Student: The target is the YkgJ family cysteine cluster protein from a Thermoprotei archaeon: MTLTRRVWESCVLKYLKKDLFKDMFRCLKCAKCCYETEMILLKSDIARLKALGYDLNKVAIKVNNYYQLRNINGHCVFLDEKTKLCKIYEHRPLGCRLYPIVIDIEELKVTVDSECPAAYTVTVEDIIKNRDLILKVLNELREMNII
The starting nanobody, numbered sequentially along its chain, is: QVQLVESGGGLVQAGGSLRLSCAASGRTDSILRTGWFRQAQGKEREFVATIRSADDSTYYTNSVKGRFTISRDDATNTVYLQMNSLKPEDTAIYYCAAIVNPRLPIHLGESGYDYWGQGTQVTVSS

Predicted starting complex, target first:
Amino acid sequence: MTLTRRVWESCVLKYLKKDLFKDMFRCLKCAKCCYETEMILLKSDIARLKALGYDLNKVAIKVNNYYQLRNINGHCVFLDEKTKLCKIYEHRPLGCRLYPIVIDIEELKVTVDSECPAAYTVTVEDIIKNRDLILKVLNELREMNII
Amino acid sequence: QVQLVESGGGLVQAGGSLRLSCAASGRTDSILRTGWFRQAQGKEREFVATIRSADDSTYYTNSVKGRFTISRDDATNTVYLQMNSLKPEDTAIYYCAAIVNPRLPIHLGESGYDYWGQGTQVTVSS
């Protein structure tokens, strides 16, 4: 059994005891997820950014054995501060697409980041809807020897 | 397991300086970031400064920029907070905290920190 299966089973069972489906997650578009954030870039993220014409050295930094999104003045390089929107929204790194769902890499747990002001609105349905994306992220992390 | 012990707090007059120390023990090679937080009486704990172990990059809350410096001594597993030009509003219990568990993503707010010290009191008299 892979570690990704263990994470999914633990997370789903824990959330099944909540009142299901009262509210769906609603992003407040506050852009807090793009401030003071260290986002690991998966191999697929790197490939996608290169295909869009970005220079990896300008948009990322290397940390140990992986890359992460570059921050400028305390925020993600792709944040448009005027609009509070991501310049590459449709092509966001997979971790950005999951936010405020967060993967704890060492404990192999799925959690919700309380720094997001709408975190309290995340439901079990939101996590279930993202199951395939969560598993893809975990598999890529394994292939990169991060987990 | 990581254990963190703060020291260096005390009473100081406004305009003075203090250096806080955060000594880490246990699995110190797993520490990704070390940060300082503070809590004034009757207020919520707030972020002060953080340093990344991999490259010593730093980030500070606006109210301490130019006055506080966070630094790291890898040989002794100790992180320092040099506090200069202290003001009465800097009075608080100062906590050292460490991020050990990598996450996708890591946010530098309080909820991202896995281990916490007991705190050290800093009192700045006017």

Tutor: All the structures and outcomes here are computed predictions about the interface, not measurements.

Student: Would the nanobody mutant L104V be preferred over the starting design for engaging the target?

Tutor: No, the start is predicted to bind better and remains the working design. L104, in CDR3, nestles among the target's M39, I40, G95, I103 and V137, with a backbone hydrogen bond to I103. The mutant has no reliable pose, but valine is plausibly too short to fill this hydrophobic pocket.

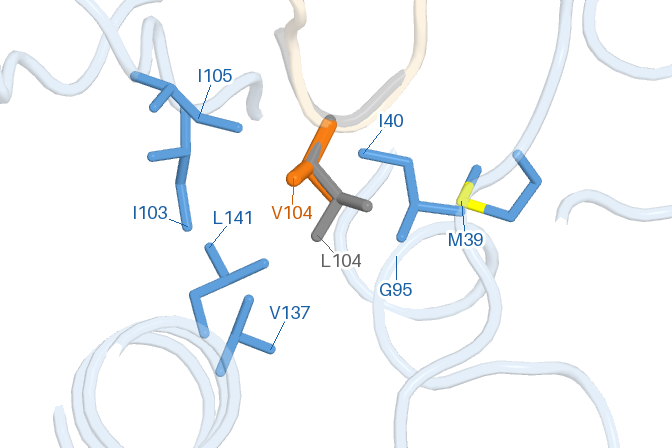
L104V near target M39, I40, I103 and V137, with the old side chain gray, the new one orange and target residues blue. Dashes in these pictures mark polar contacts in a single prediction; a bond that most other predictions lack is treated as absent in the text.

Student: Is N101D likely to harm binding?

Tutor: Yes, it is predicted to be harmful. N101 in CDR3 rests against the target's E106. The new contacts are uncertain, but an aspartate there may be repelled by that glutamate.

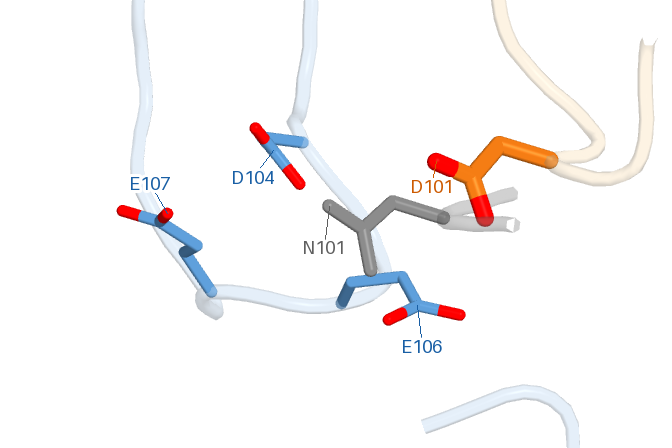
N101D beside target D104, E106 and E107.

Student: Would you expect R103L to destabilise the complex?

Tutor: Yes, I expect a less stable complex. R103 in CDR3 lies against the target's V102 and D104 and forms a salt bridge with D104. The mutant cannot be placed reliably, and leucine has no charge to sustain that bridge.

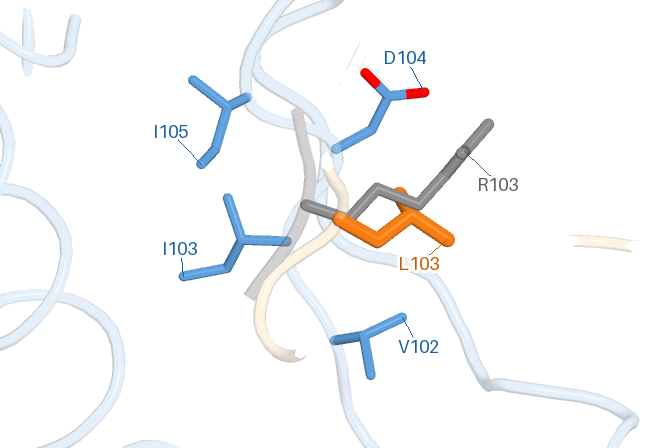
R103L with target V102, I103, D104 and I105.

Student: Would R103W be preferred over the working design?

Tutor: No, the working design is predicted to bind better. No clear pose emerges. Tryptophan offers more surface than leucine but also gives up the salt bridge, suggesting that bulk cannot substitute for charge.

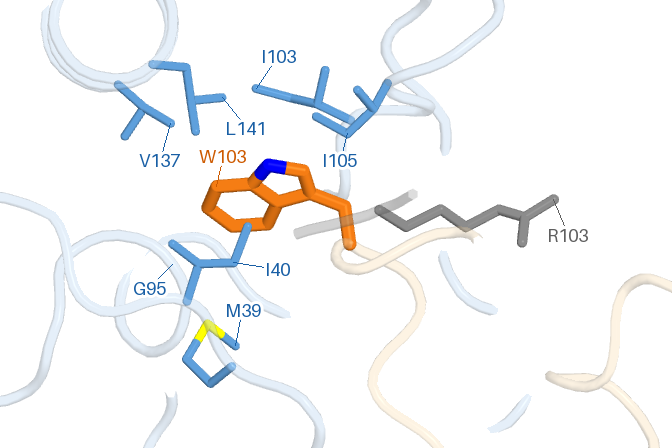
R103W with target M39, I40, I103 and I105.

Student: Is I106P likely to hurt binding?

Tutor: No, it is predicted to be about neutral, and the working design stays. I106 in CDR3 makes a backbone hydrogen bond to the target's E38. Proline, lacking an amide hydrogen, loses that bond and leans on target E38 and M39 as the pose shifts. Binder T50 gains contact with target E36, and binder D55 with target I61. Binder R52 trades its salt bridge to E38 for a hydrogen bond to target Q68, while binder L104 and P105 lose their packing with target I103 and T37, respectively. Gains and losses seem to cancel.

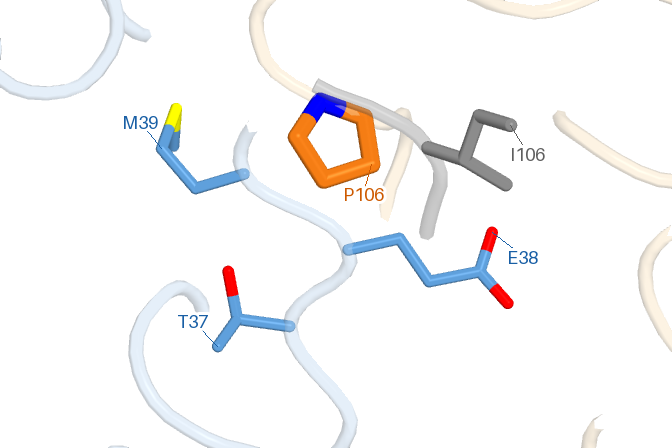
I106P beside target T37, E38 and M39.

Student: Would you expect H107R to destabilise the complex?

Tutor: No, it is predicted to stabilise it, and this mutant becomes the working design. H107 in CDR3 simply touches the target's D113. Arginine keeps that contact, forms salt bridges with target D113 and E115, and hydrogen-bonds to target T37 and the backbone of Y35 and E36. Its reach and positive charge appear well suited to this acidic patch.

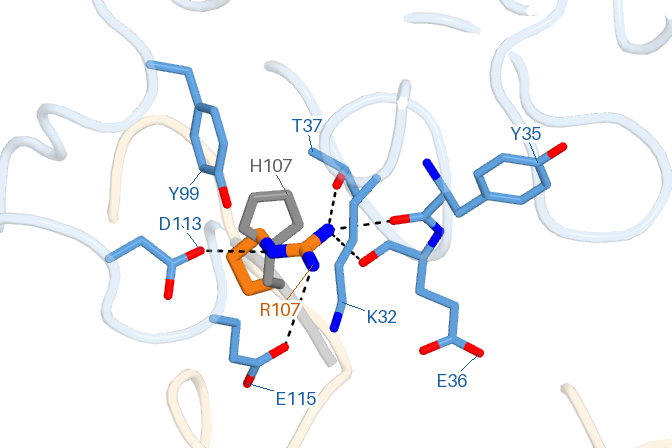
H107R among target Y35, E36, T37, D113 and E115.

Student: Would R52I+G109Y engage the target better than this new working design?

Tutor: No, the working design is predicted to bind far better. R52 in CDR2 forms a salt bridge with target E38 and touches V63, while G109 in CDR3 only grazes target E36 and E115. Isoleucine removes the charge, and tyrosine may crowd the loop. With both replaced and no dependable pose, neither can be singled out.

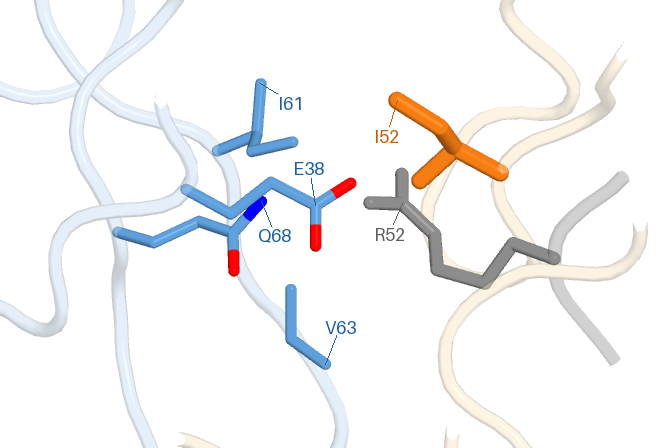
R52I with target E38, I61, V63 and Q68.

Student: Is R107W likely to be harmful?

Tutor: Yes, the predicted harm is large. The mutant's placement is unresolved, but tryptophan cannot reproduce arginine's salt bridges to target D113 and E115, and it offers less hydrogen bonding. This site seems to need a charged donor more than a large surface.

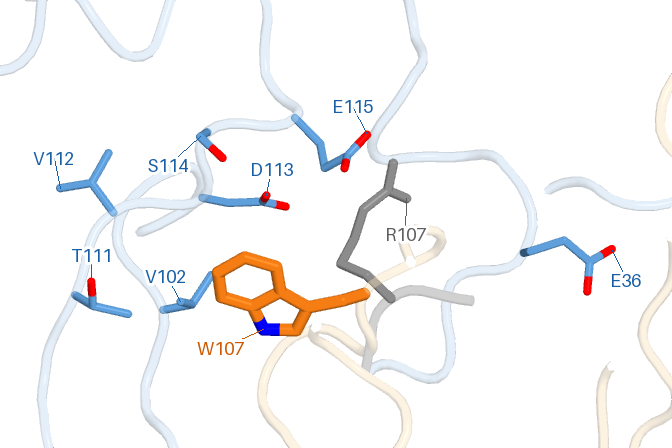
R107W near target E36, V102, D113 and E115.

Student: Would L108R make the complex less stable?

Tutor: Yes, much less stable in the prediction. L108 in CDR3 sits against target E36 and E38, with a backbone hydrogen bond to E36. Arginine might look attractive beside glutamates, yet it yields no trustworthy pose. Perhaps this position needs snug packing along their carbon chains, which a flexible, charged residue supplies poorly.

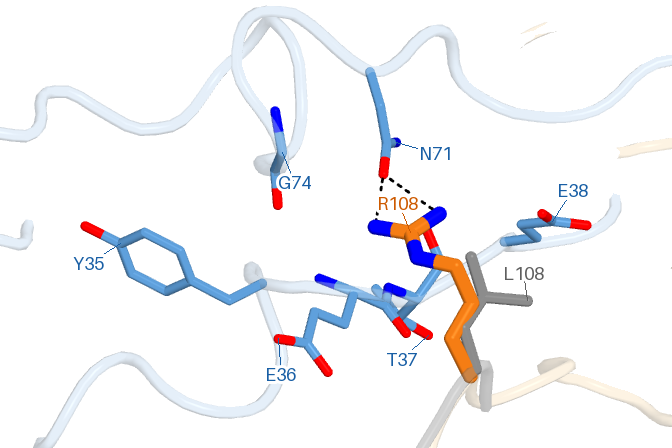
L108R with target E36, T37, E38 and N71.

Student: Would R33H+L108N be preferred over the working design?

Tutor: No, its predicted binding is far weaker, with no settled pose. R33 in CDR1 contacts target E38 and forms a salt bridge that the shorter, mostly neutral histidine is unlikely to keep. Asparagine at binder position 108 offers less nonpolar surface to target E36 and E38. Either replacement, or both, could be responsible.

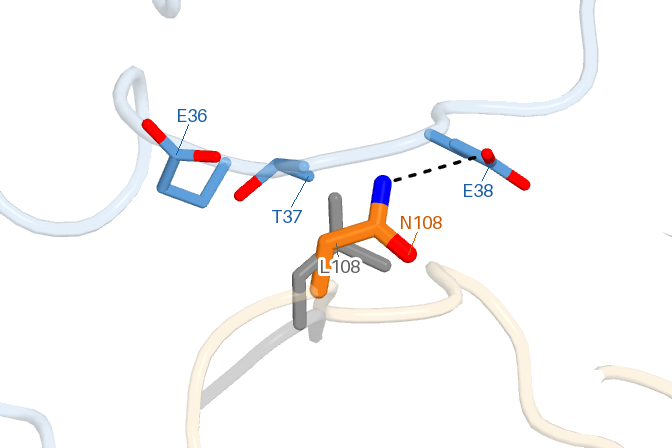
L108N beside target E36, T37 and E38.

Student: Is L104G likely to harm binding?

Tutor: Yes, it is predicted to be very harmful. Glycine removes the whole side chain from the pocket around target M39, I40 and I103. The resulting geometry is uncertain, but an empty pocket and a floppier CDR3 are plausible costs.

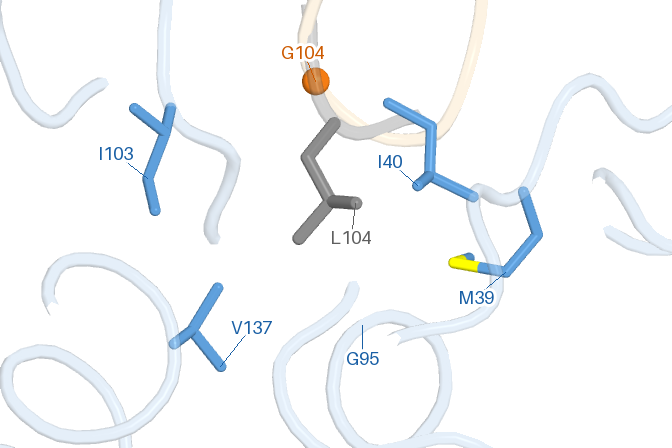
L104G with target M39, I40, G95, I103 and V137.

Student: Would you expect L104T to destabilise the complex?

Tutor: Yes, though the computed loss is smaller than with glycine. Again there is no reliable placement. Threonine retains some bulk, but it is shorter than leucine and would bring a hydroxyl into greasy surroundings.

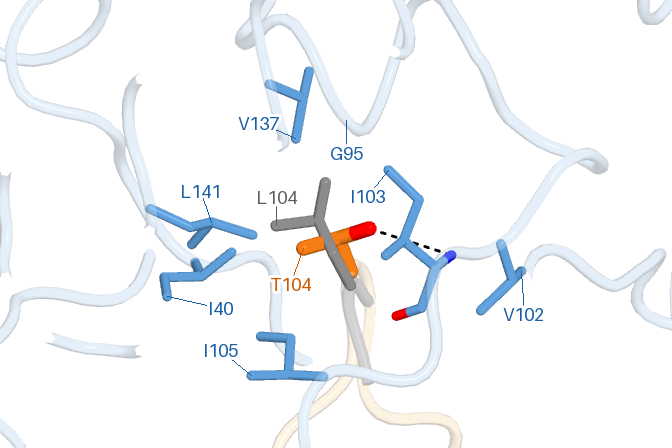
L104T near target I40, G95, I103 and V137.

Student: Would V100N+L104A be the better choice for engaging the target?

Tutor: No, the working design is predicted to bind far better. V100 in CDR3 has no consistent target contact, while alanine at 104 would leave much of leucine's pocket vacant. That fits the other replacements at 104, but the pose is unclear and V100N could also disturb the loop.

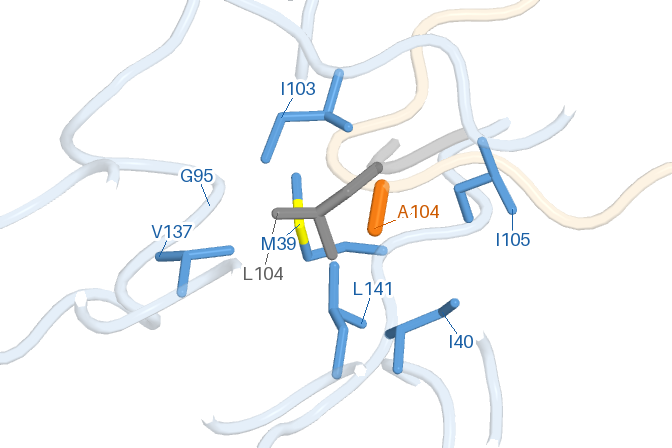
L104A with target M39, I40, I103 and V137.

Student: Is R103Y+G112N likely to be detrimental?

Tutor: Yes, severely so in the prediction, which gives no firm pose. Binder R103 touches target V102 and pairs with D104, and tyrosine, like leucine and tryptophan, lacks the charge for that pairing. G112 in CDR3 only brushes target E115, but replacing it may restrict the backbone, so the two effects cannot be separated.

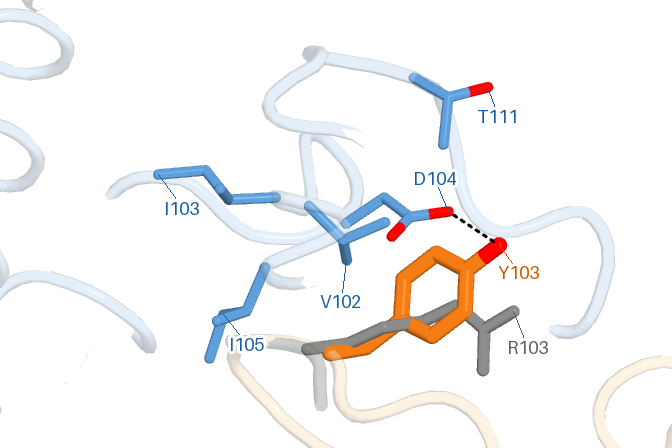
R103Y beside target V102, I103, D104 and I105.

Student: Should I expect P105L+S111N to destabilise the complex?

Tutor: Yes, a large destabilisation is predicted. In CDR3, P105 fits among target T37, M39, Y99 and V102, and S111 hydrogen-bonds to target D113 and E115. Leucine would lose the compact, rigid ring, and asparagine may be too long for serine's bonds. The new contacts are too uncertain to say which matters more.

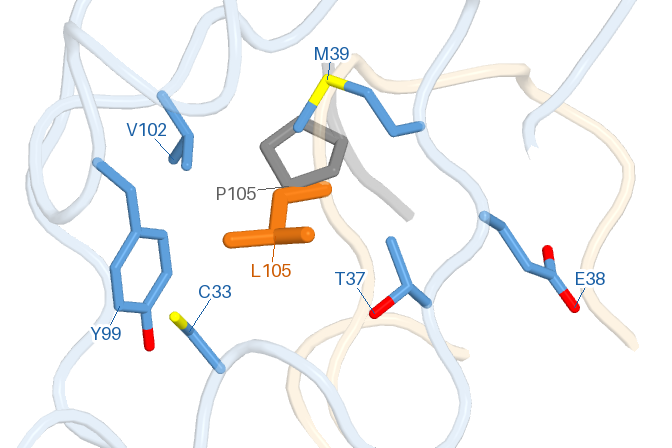
P105L among target T37, M39, Y99 and V102.

Student: Would I106F be preferred over the working design?

Tutor: No, the working design has far better predicted binding. Binder I106 holds target E38 through its backbone, which phenylalanine could also do, and the mutant has no convincing pose, so the contacts don't explain the loss. Since proline is tolerated, the aromatic ring may simply be too bulky.

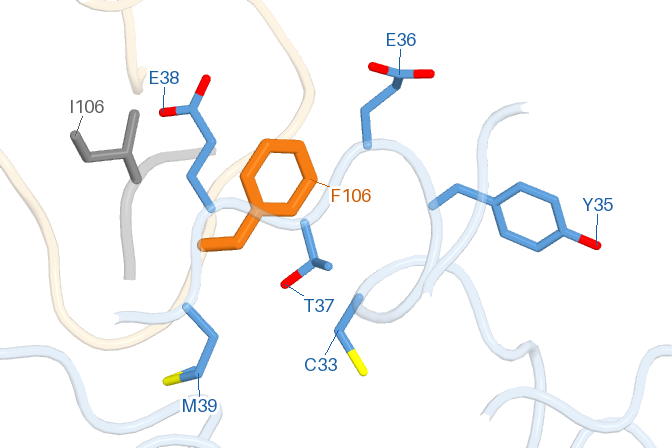
I106F near target Y35, E36, T37, E38 and M39.

Student: Is S57D likely to be harmful to binding?

Tutor: No, it is predicted to be beneficial, and it joins H107R in the working design. S57 in CDR2 makes no lasting contact with the target. The aspartate only brings its negative charge toward target E38, which would normally be unfavorable, so the contacts leave this gain unexplained.

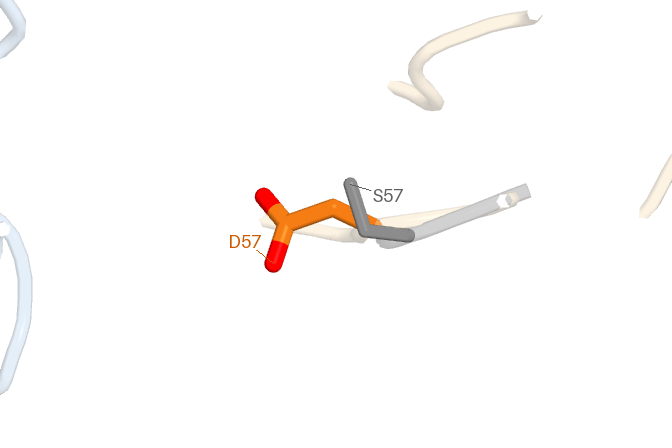
S57D, with no target residue close enough to be drawn.

Student: Would you expect P102L+L108Y to destabilise the complex?

Tutor: No, the complex is predicted to be more stable, and both CDR3 replacements are kept. Binder P102 touches target I105 and shares a backbone hydrogen bond with it. Leucine preserves both interactions, reaches target I40 and Y66, and adds a backbone hydrogen bond with target E106.

Tyrosine at 108 keeps leucine's backbone bond to target E36 and its packing against E36 and E38, while adding contact with T37 and a hydrogen bond to N71. Unlike arginine or asparagine, it offers a broad ring with a polar tip, which may suit this surface. Elsewhere, binder Y59 gains contact with target N73 and loses its hydrogen bond to E36, and binder D57 no longer lies near target E38. Neither replacement appears alone, so the gain belongs to the pair.

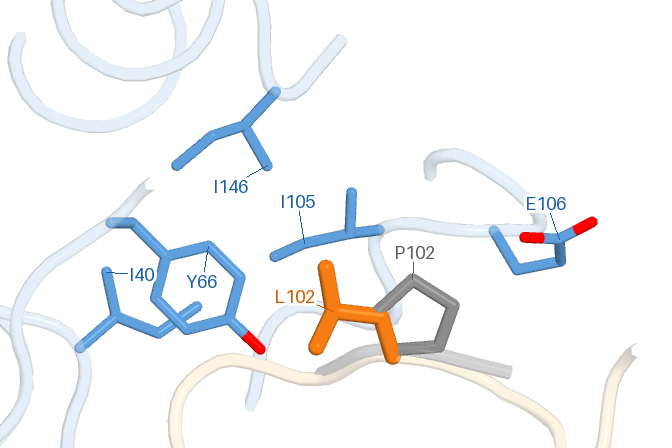
P102L with target I40, Y66, I105, E106 and I146.

Student: Which design is best overall?

Tutor: The one carrying S57D+P102L+H107R+L108Y. It is predicted to bind far better than the start, and its interface is modelled with confidence. Its sequence is: QVQLVESGGGLVQAGGSLRLSCAASGRTDSILRTGWFRQAQGKEREFVATIRSADDDTYYTNSVKGRFTISRDDATNTVYLQMNSLKPEDTAIYYCAAIVNLRLPIRYGESGYDYWGQGTQVTVSS

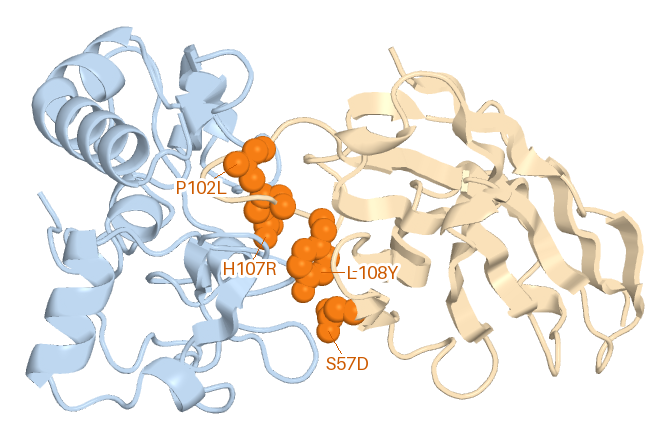
The whole final complex, with the target pale blue, the binder pale orange and the side chains that differ from the start as orange spheres.

Student: What does this target want from a binder?

Tutor: The predictions favor a CDR3 that hydrogen-bonds to the target's backbone and combines nonpolar packing with well-placed positive charges. On the binder, they favor leucine at 104 for the hydrophobic pocket, with proline retained at 105, and leucine at 102 together with tyrosine at 108. Arginine suits 103, facing target D104, and 107, facing target D113 and E115. Binder R33 and R52 pair with target E38, and binder S111 bonds to target D113 and E115. These look worth keeping, although, like P105, they are replaced only in double mutants. Aspartate at binder position 57 is favored for no evident reason.

The predictions argue against shrinking binder residue 104, removing the charge at 103 or 107, or placing aspartate at 101, phenylalanine at 106 or arginine at 108. Even on this acidic surface, positive charge appears to help only where the side chain also fits.